# Editing a minibinder against a DUF7668 domain-containing protein

The target is a bacterial DUF7668 domain-containing protein, possibly a single domain of it.

Target sequence: MAKRKSTKEVLPVKDEDEQQPVPTAWRPAFRDIVLAFVEHDYRLTEGVDGVLPVSAKTAKQIREYVEDYGETLVALPEKTWASSTCIWMGKKWEVLIDLWTKGEGRSDLVLSATVSETKDGFQIKIEMVYVP

The site centres on target strands, where hydrophobic side chains lie beside glutamates, and takes in an acidic loop and a loop bearing methionine and lysines. The minibinder has 93 residues.

Starting sequence: MKLRLNLDGKEYDVTVFDDPEKDYLEVVVSKYLGDYSDKEAIKRHIEQLNEKLKEFFKLYEKVLVIFHDLDGLPLRIPVKVDENGNIESLFVR

Predicted starting complex, target first:
């Protein structure tokens, strides 16, 4: 039985004092980023709307952490938004997305990204994947 | 840069991200053993991080301290830093 979507809108908040849930408007892009990673495309070769190109250096860093981790990434489930966060740093948001694997559910892998405002919306830069 | 630092008698892996493309410092404390509801302990640990990492703090007006507990849940504490590298303000909810 397919799980019912229960999506509460979360708006971007420029509050330098508190971490916030990831805005709902950014979630499709993060889902698409991780879907590319599931297919081992760490460069995002076909592009993701609103996401900056991933450098060879960053893609290599991400591949090493994901593949050396030893579990298979899966698409981001709705549950990831309960623990994924962002925080406004004055010019951009720092974003942490919990990654999920087939064998574990929520893994120790974290995707770090930043999000900036643009004239027409938002721009996501992938920074790294790491294990805290 | 990865460091091994003592906070209140416990040893932690601390990662410092000094990225020239960001105008803030990131300090990540891994496998934090503190209770996120203990606001005084969190403030104290951030003050200890400031003292031990003064050379990094003094280069920035803002520092983002990120704790990850044993379950991997993050707590992010933005810290404002004065011109001497001392904590000017922080807010722990």
């Amino acid at each position: 039985m397919a799980k019912r979507k229960s999506t509460k809108e979360v708006l971007p908040v420029k509050d330098e004092d508190e971490q916030q849930p990831v805005p709902t408007a950014w979630r499709p892009a993060f889902r698409d980023i991780v879907l590319a990673f599931v297919e081992h495309d760490y460069r995002l070769t076909e592009g993701v709307d609103g996401v900056l190109p991933v450098s060879a250096k960053t893609a290599k860093q991400i591949r090493e952490y994901v593949e050396d981790y030893g579990e298979t990434l899966v698409a981001l489930p709705e549950k990831t938004w309960a623990s994924s966060t962002c925080i406004w740093m004055g010019k951009k948001w720092e974003v942490l997305i919990d990654l999920w694997t087939k064998g574990e559910g929520r893994s120790d892998l974290v995707l770090s990204a930043t999000v900036s405002e643009t004239k027409d919306g938002f721009q996501i830069k992938i920074e790294m994947v790491y294990v805290p | 840069m990865k460091l091994r630092l003592n906070l209140d008698g416990k040893e932690y892996d601390v990662t410092v991200f000094d990225d020239p493309e960001k105008d803030y410092l990131e300090v990540v404390v891994s496998k934090y053993l503190g209770d996120y509801s203990d606001k005084e302990a969190i403030k104290r640990h951030i003050e200890q991080l400031n003292e031990k990492l003064k050379e990094f703090f003094k280069l920035y007006e803002k520092v983002l301290v990120i704790f990850h507990d044993l379950d991997g849940l993050p707590l992010r504490i933005p810290v404002k830093v004065d011109e001497n590298g001392n904590i000017e303000s922080l807010f722990v909810r």

All structures and changes in binding here come from computation, not measurement. Each mutant is made from, and compared with, the best design so far, called the parent.

## 1. P78V

Binder P78, in strand 5, rests against target D17 and I87. By the model's reckoning, P78V is a stronger binder than the parent, and it is carried forward.

Valine contacts target E16, I87 and M89, while binder Y24 and R76 rearrange their contacts. Proline lacks a backbone NH and fits strands poorly, so its removal may let this strand settle.

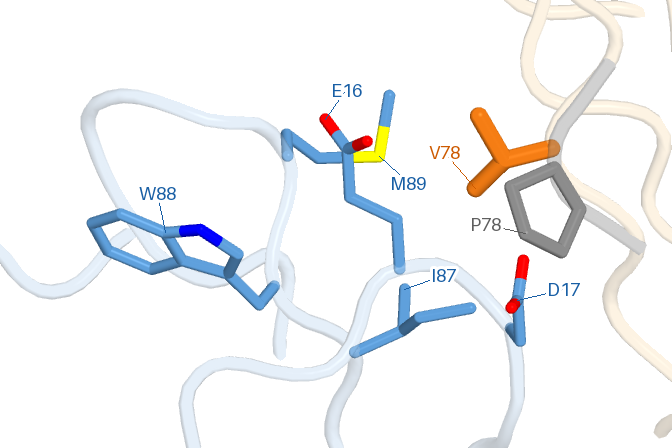
P78V, with the old side chain gray, the new one orange, and target E16, D17, I87, W88 and M89 blue. Dashes in these pictures mark polar contacts in a single prediction; the discussion ignores those that don't recur across predictions.

## 2. E26K

Binder E26, in strand 3, sits near another negative charge, target E94. The predicted binding outcome for E26K is a gain over the parent, and the edit is kept.

Lysine forms a salt bridge with E94, and binder K22 switches from E94 to target E127. Turning repulsion into attraction is the likely benefit.

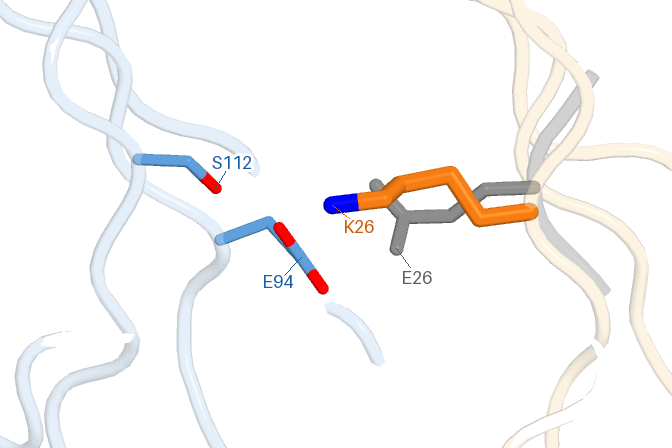
E26K beside target E94 and S112.

## 3. Y24L

Binder loop residue Y24 lies against target M89 and E94 and hydrogen-bonds to the latter. With Y24L, the binder's predicted hold on the target loosens sharply, so tyrosine stays.

The mutant cannot be placed reliably on the target, leaving its contacts unknown. Leucine lacks both the broad ring and the hydroxyl, and either loss could matter.

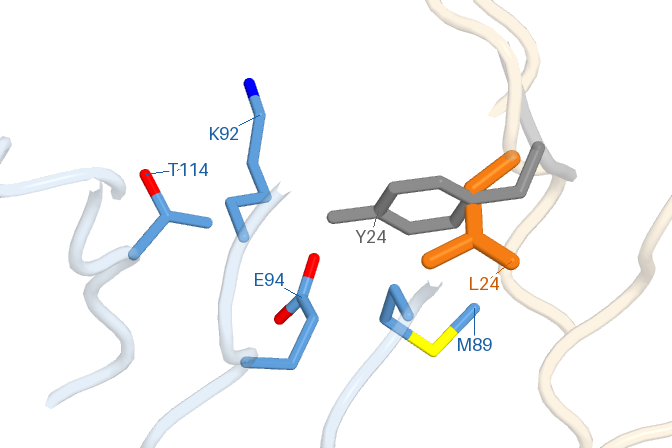
Y24L, overlaid on the parent's pose, with target M89, K92, E94 and T114.

## 4. K62S

Binder K62, in strand 4, makes a salt bridge with target E16 and a hydrogen bond to the backbone of target M89. Between K62S and the parent, the computed advantage goes to the parent by a wide margin.

Serine makes no lasting contact with the target. It is uncharged and probably too short to link the target loops as lysine does.

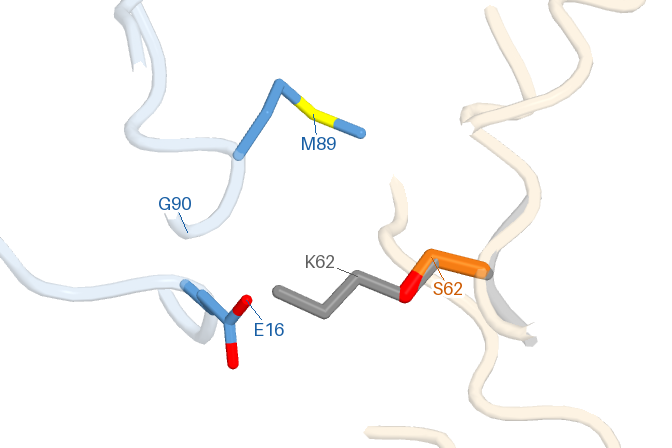
K62S near target E16, M89 and G90.

## 5. R76L

Binder R76, in strand 5, hydrogen-bonds to target Q19 and T85 and to the backbone of T85, C86 and E94. It also presses against target T85, C86, I87 and L96. The model rates R76L a far stronger binder than the parent, and the edit joins P78V+E26K.

Leucine nestles among target Q19, T85, I87 and L96, with a backbone hydrogen bond to Q19. This partly hydrophobic patch plausibly prefers a compact nonpolar group, and arginine's hydrogen bonds may not repay the cost of stripping water from its charge.

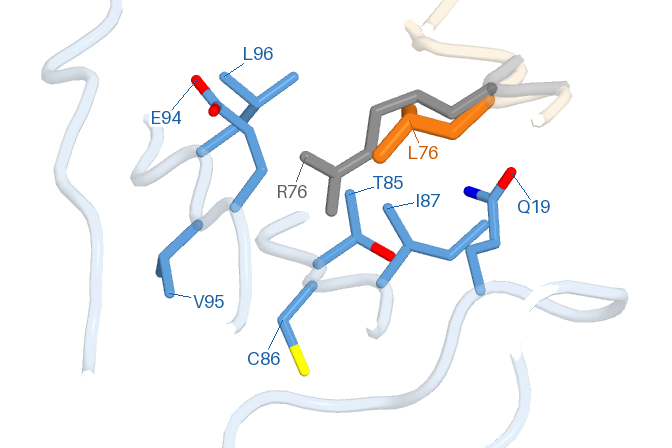
R76L among target Q19, T85, C86, I87, E94 and L96.

## 6. L73I

Binder L73, in strand 5, only grazes target S83 and R106. The predicted outcome for L73I is a wash, and the parent stands.

Isoleucine just brushes R106. With so little contact, side-chain branching probably matters little.

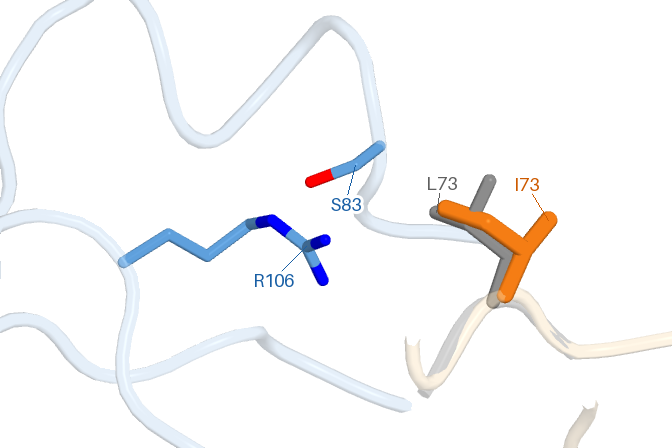
L73I with target S83 and R106.

## 7. V78R

Binder V78 sits against target E16, I87 and M89. With V78R, the modelled hold on the target is essentially unchanged, so valine remains.

Arginine still touches E16 and M89 and forms salt bridges with target E16 and D17. However, the I87 contact goes and binder K80 loses its bridge to E16, so gains and losses may cancel.

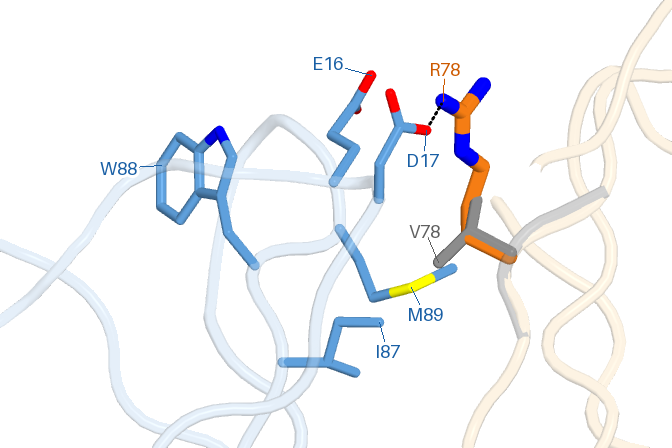
V78R with target E16, D17, I87, W88 and M89.

## 8. K22E

In the current parent, binder loop residue K22 pairs with target E94. K22E against the parent is a tie in predicted binding, and the edit is dropped.

Glutamate finds a different partner, target K92. With both charges within reach, the loop seems able to trade one salt bridge for another.

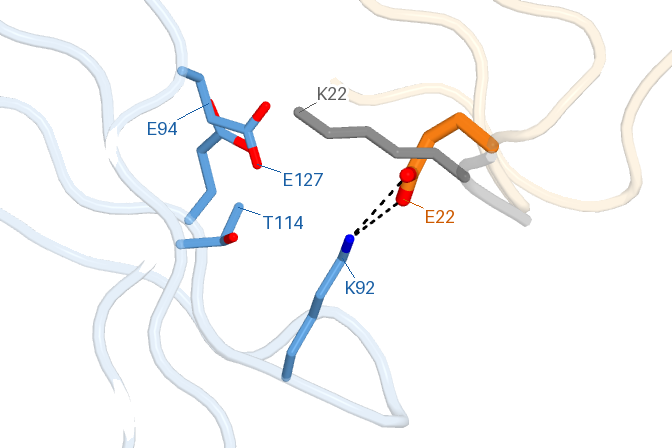
K22E near target K92, E94, T114 and E127.

## 9. R93M

R93, the binder's last residue, leans on target E18 and forms a salt bridge with it. By the model's estimate, R93M binds about as well as the parent, which is retained.

Methionine keeps the contact without the charge pairing. A salt bridge at a chain end, probably exposed to water, may be worth little.

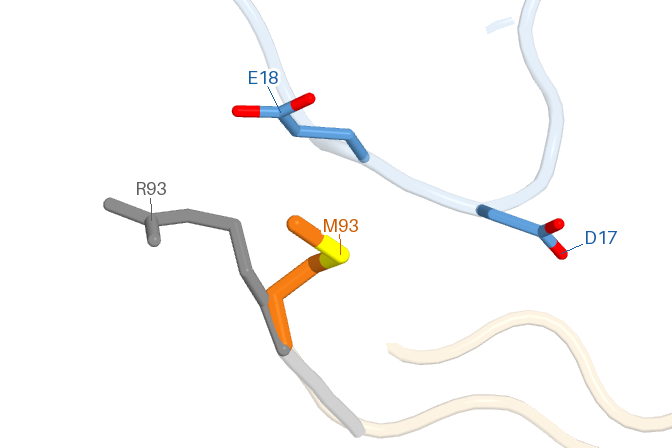
R93M beside target D17 and E18.

## 10. D71K

Binder loop residue D71 hydrogen-bonds through its backbone to target R106. The computed outcome for D71K is neither gain nor loss, so the parent continues.

Lysine makes the same bond. A backbone contact does not require a particular side chain, which likely explains why charge reversal is tolerated.

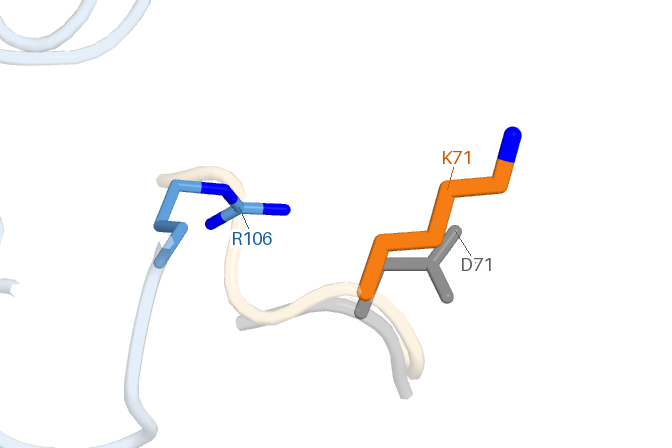
D71K beside target R106.

## 11. R44K

Binder R44, in helix 1, has no consistent contact with the target. With R44K, the predicted hold stays about the same, and the edit is not kept.

Lysine does not engage the target either, and a swap that preserves charge away from the interface would be expected to do little.

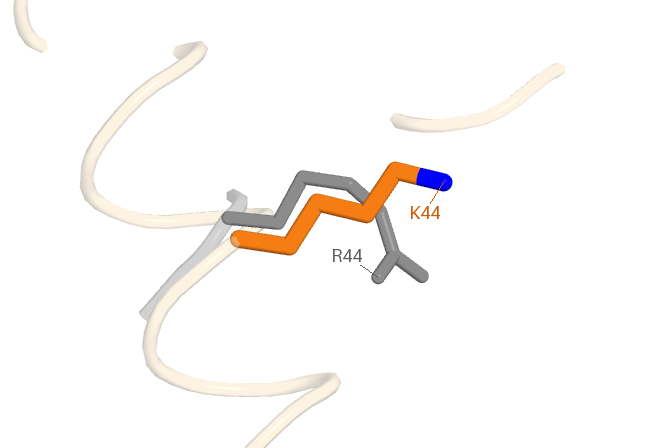
R44K, with no target residue close enough to draw.

## 12. P74T

Binder P74, in strand 5, touches target L96 and makes a backbone hydrogen bond to target Q19. P74T and the parent come out level in modelled binding, so proline stays.

Threonine keeps the Q19 bond and contacts target T85 instead of L96, while binder L76 picks up target C86. This looks like an even exchange, and it suggests that removing a strand proline does not always help.

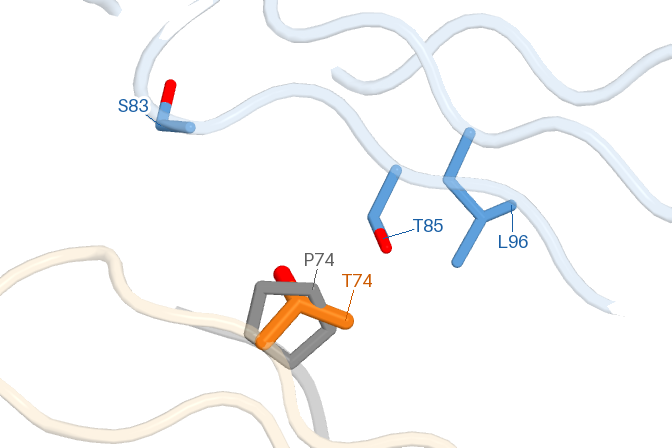
P74T with target S83, T85 and L96.

## 13. S30D

Binder S30, in strand 3, makes only glancing contact with target P132. The model judges S30D as good a binder as the parent, which stays in place.

Aspartate sits more fully against P132, binder K31 hydrogen-bonds to that residue's backbone, and binder Y24 regains packing with target E94. The added contacts do not explain the flat result.

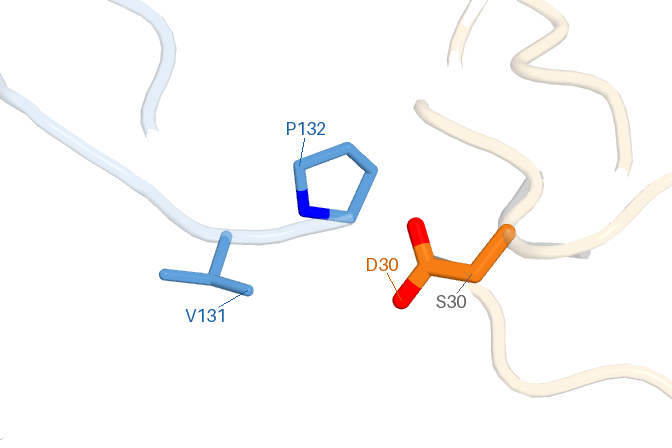
S30D near target V131 and P132.

## 14. F91N

Binder loop residue F91 lies against target D17. Relative to the parent, the predicted result for F91N is a wash, and the edit is set aside.

The smaller, polar asparagine also contacts D17, so an aromatic ring appears unnecessary here.

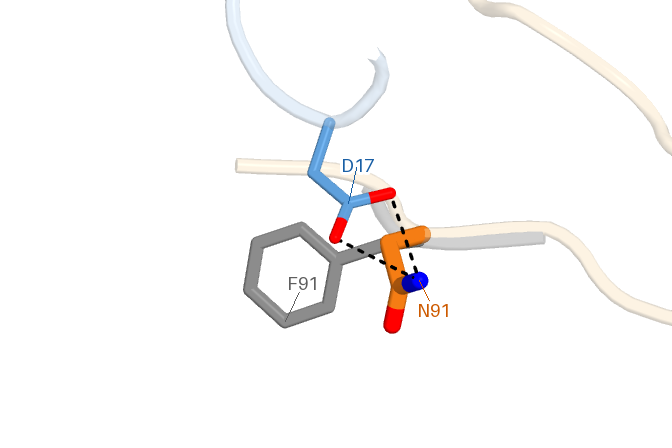
F91N beside target D17.

## 15. V78T

Binder V78 contacts target E16, I87 and M89 in the parent. With V78T, the computed grip on the target is much the same, and valine is retained.

Threonine touches E16 and hydrogen-bonds to its backbone, but gives up I87 and M89. Since valine, arginine and threonine fare alike, the earlier gain may owe more to losing proline than to any particular contact.

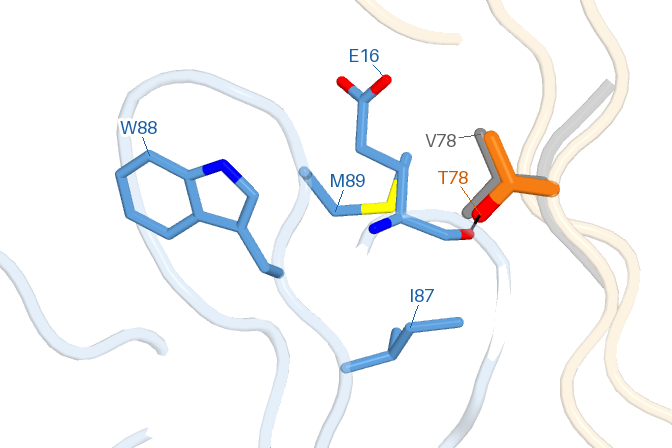
V78T with target E16, I87, W88 and M89.

## 16. K2F

Binder K2, in strand 1, scarcely reaches target Y65. K2F versus the parent is a predicted draw, leaving the parent as it is.

Phenylalanine likewise only skims Y65, probably too lightly for useful ring stacking.

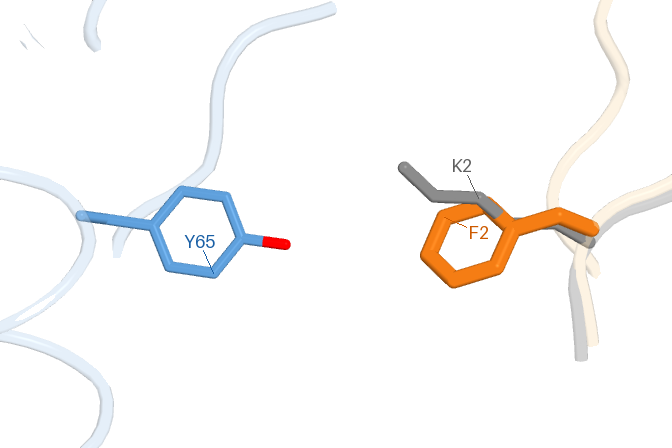
K2F near target Y65.

## 17. F91Y

F91Y adds a hydroxyl to the binder ring that rests on target D17. In the model, this mutant binds about as well as the parent, and it is not adopted.

Tyrosine keeps the D17 contact and shows no new hydrogen bond. Together with F91N, this suggests a permissive position.

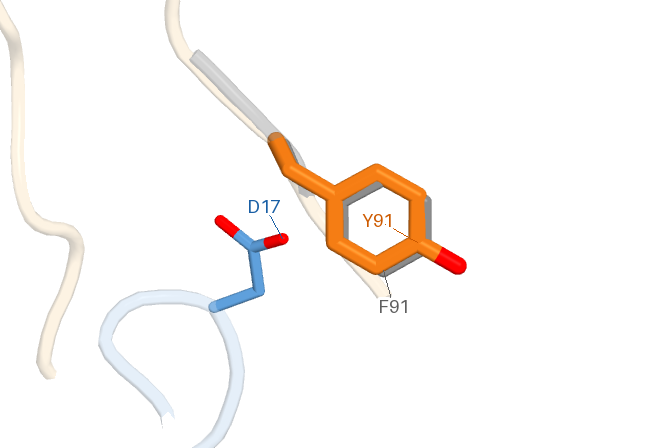
F91Y beside target D17.

## The final design and what the target wants

The best design is P78V+E26K+R76L. It is predicted to bind far better than the starting design, and its interface is modelled with confidence.

Final sequence: MKLRLNLDGKEYDVTVFDDPEKDYLKVVVSKYLGDYSDKEAIKRHIEQLNEKLKEFFKLYEKVLVIFHDLDGLPLLIVVKVDENGNIESLFVR

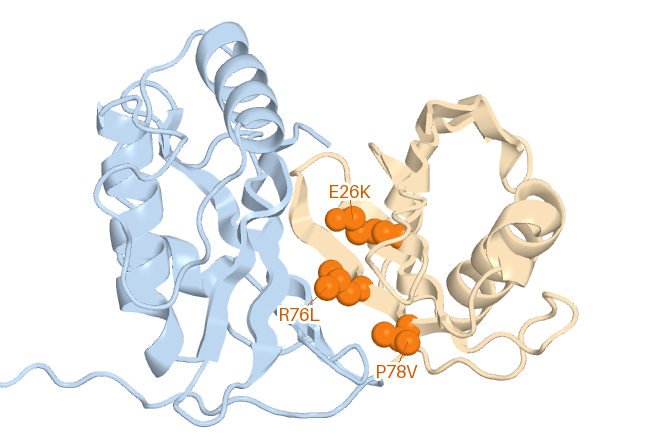
The final complex, with the target pale blue, the binder pale orange, and side chains that differ from the start as orange spheres.

The predictions favor a nonpolar side chain such as leucine at binder position 76, against target T85, I87 and L96. Binder L64 and I66 cover the same hydrophobic surface, though neither is varied here. Position 26 does better with lysine, which complements target E94 and, in the final model, hydrogen-bonds to target S112. Position 78 accepts valine, threonine or arginine.

They also favor keeping binder Y24, whose ring and hydroxyl suit target M89 and E94, and binder K62, whose long, positive side chain links target E16 to the M89 backbone. Binder positions 2, 22, 30, 44, 71, 73, 74, 91 and 93 tolerate the edits tried without benefiting. For predicted binding, the things to avoid are arginine at 76, a negative charge at 26, proline at 78, and trimming Y24 or K62 to side chains that cannot make their contacts.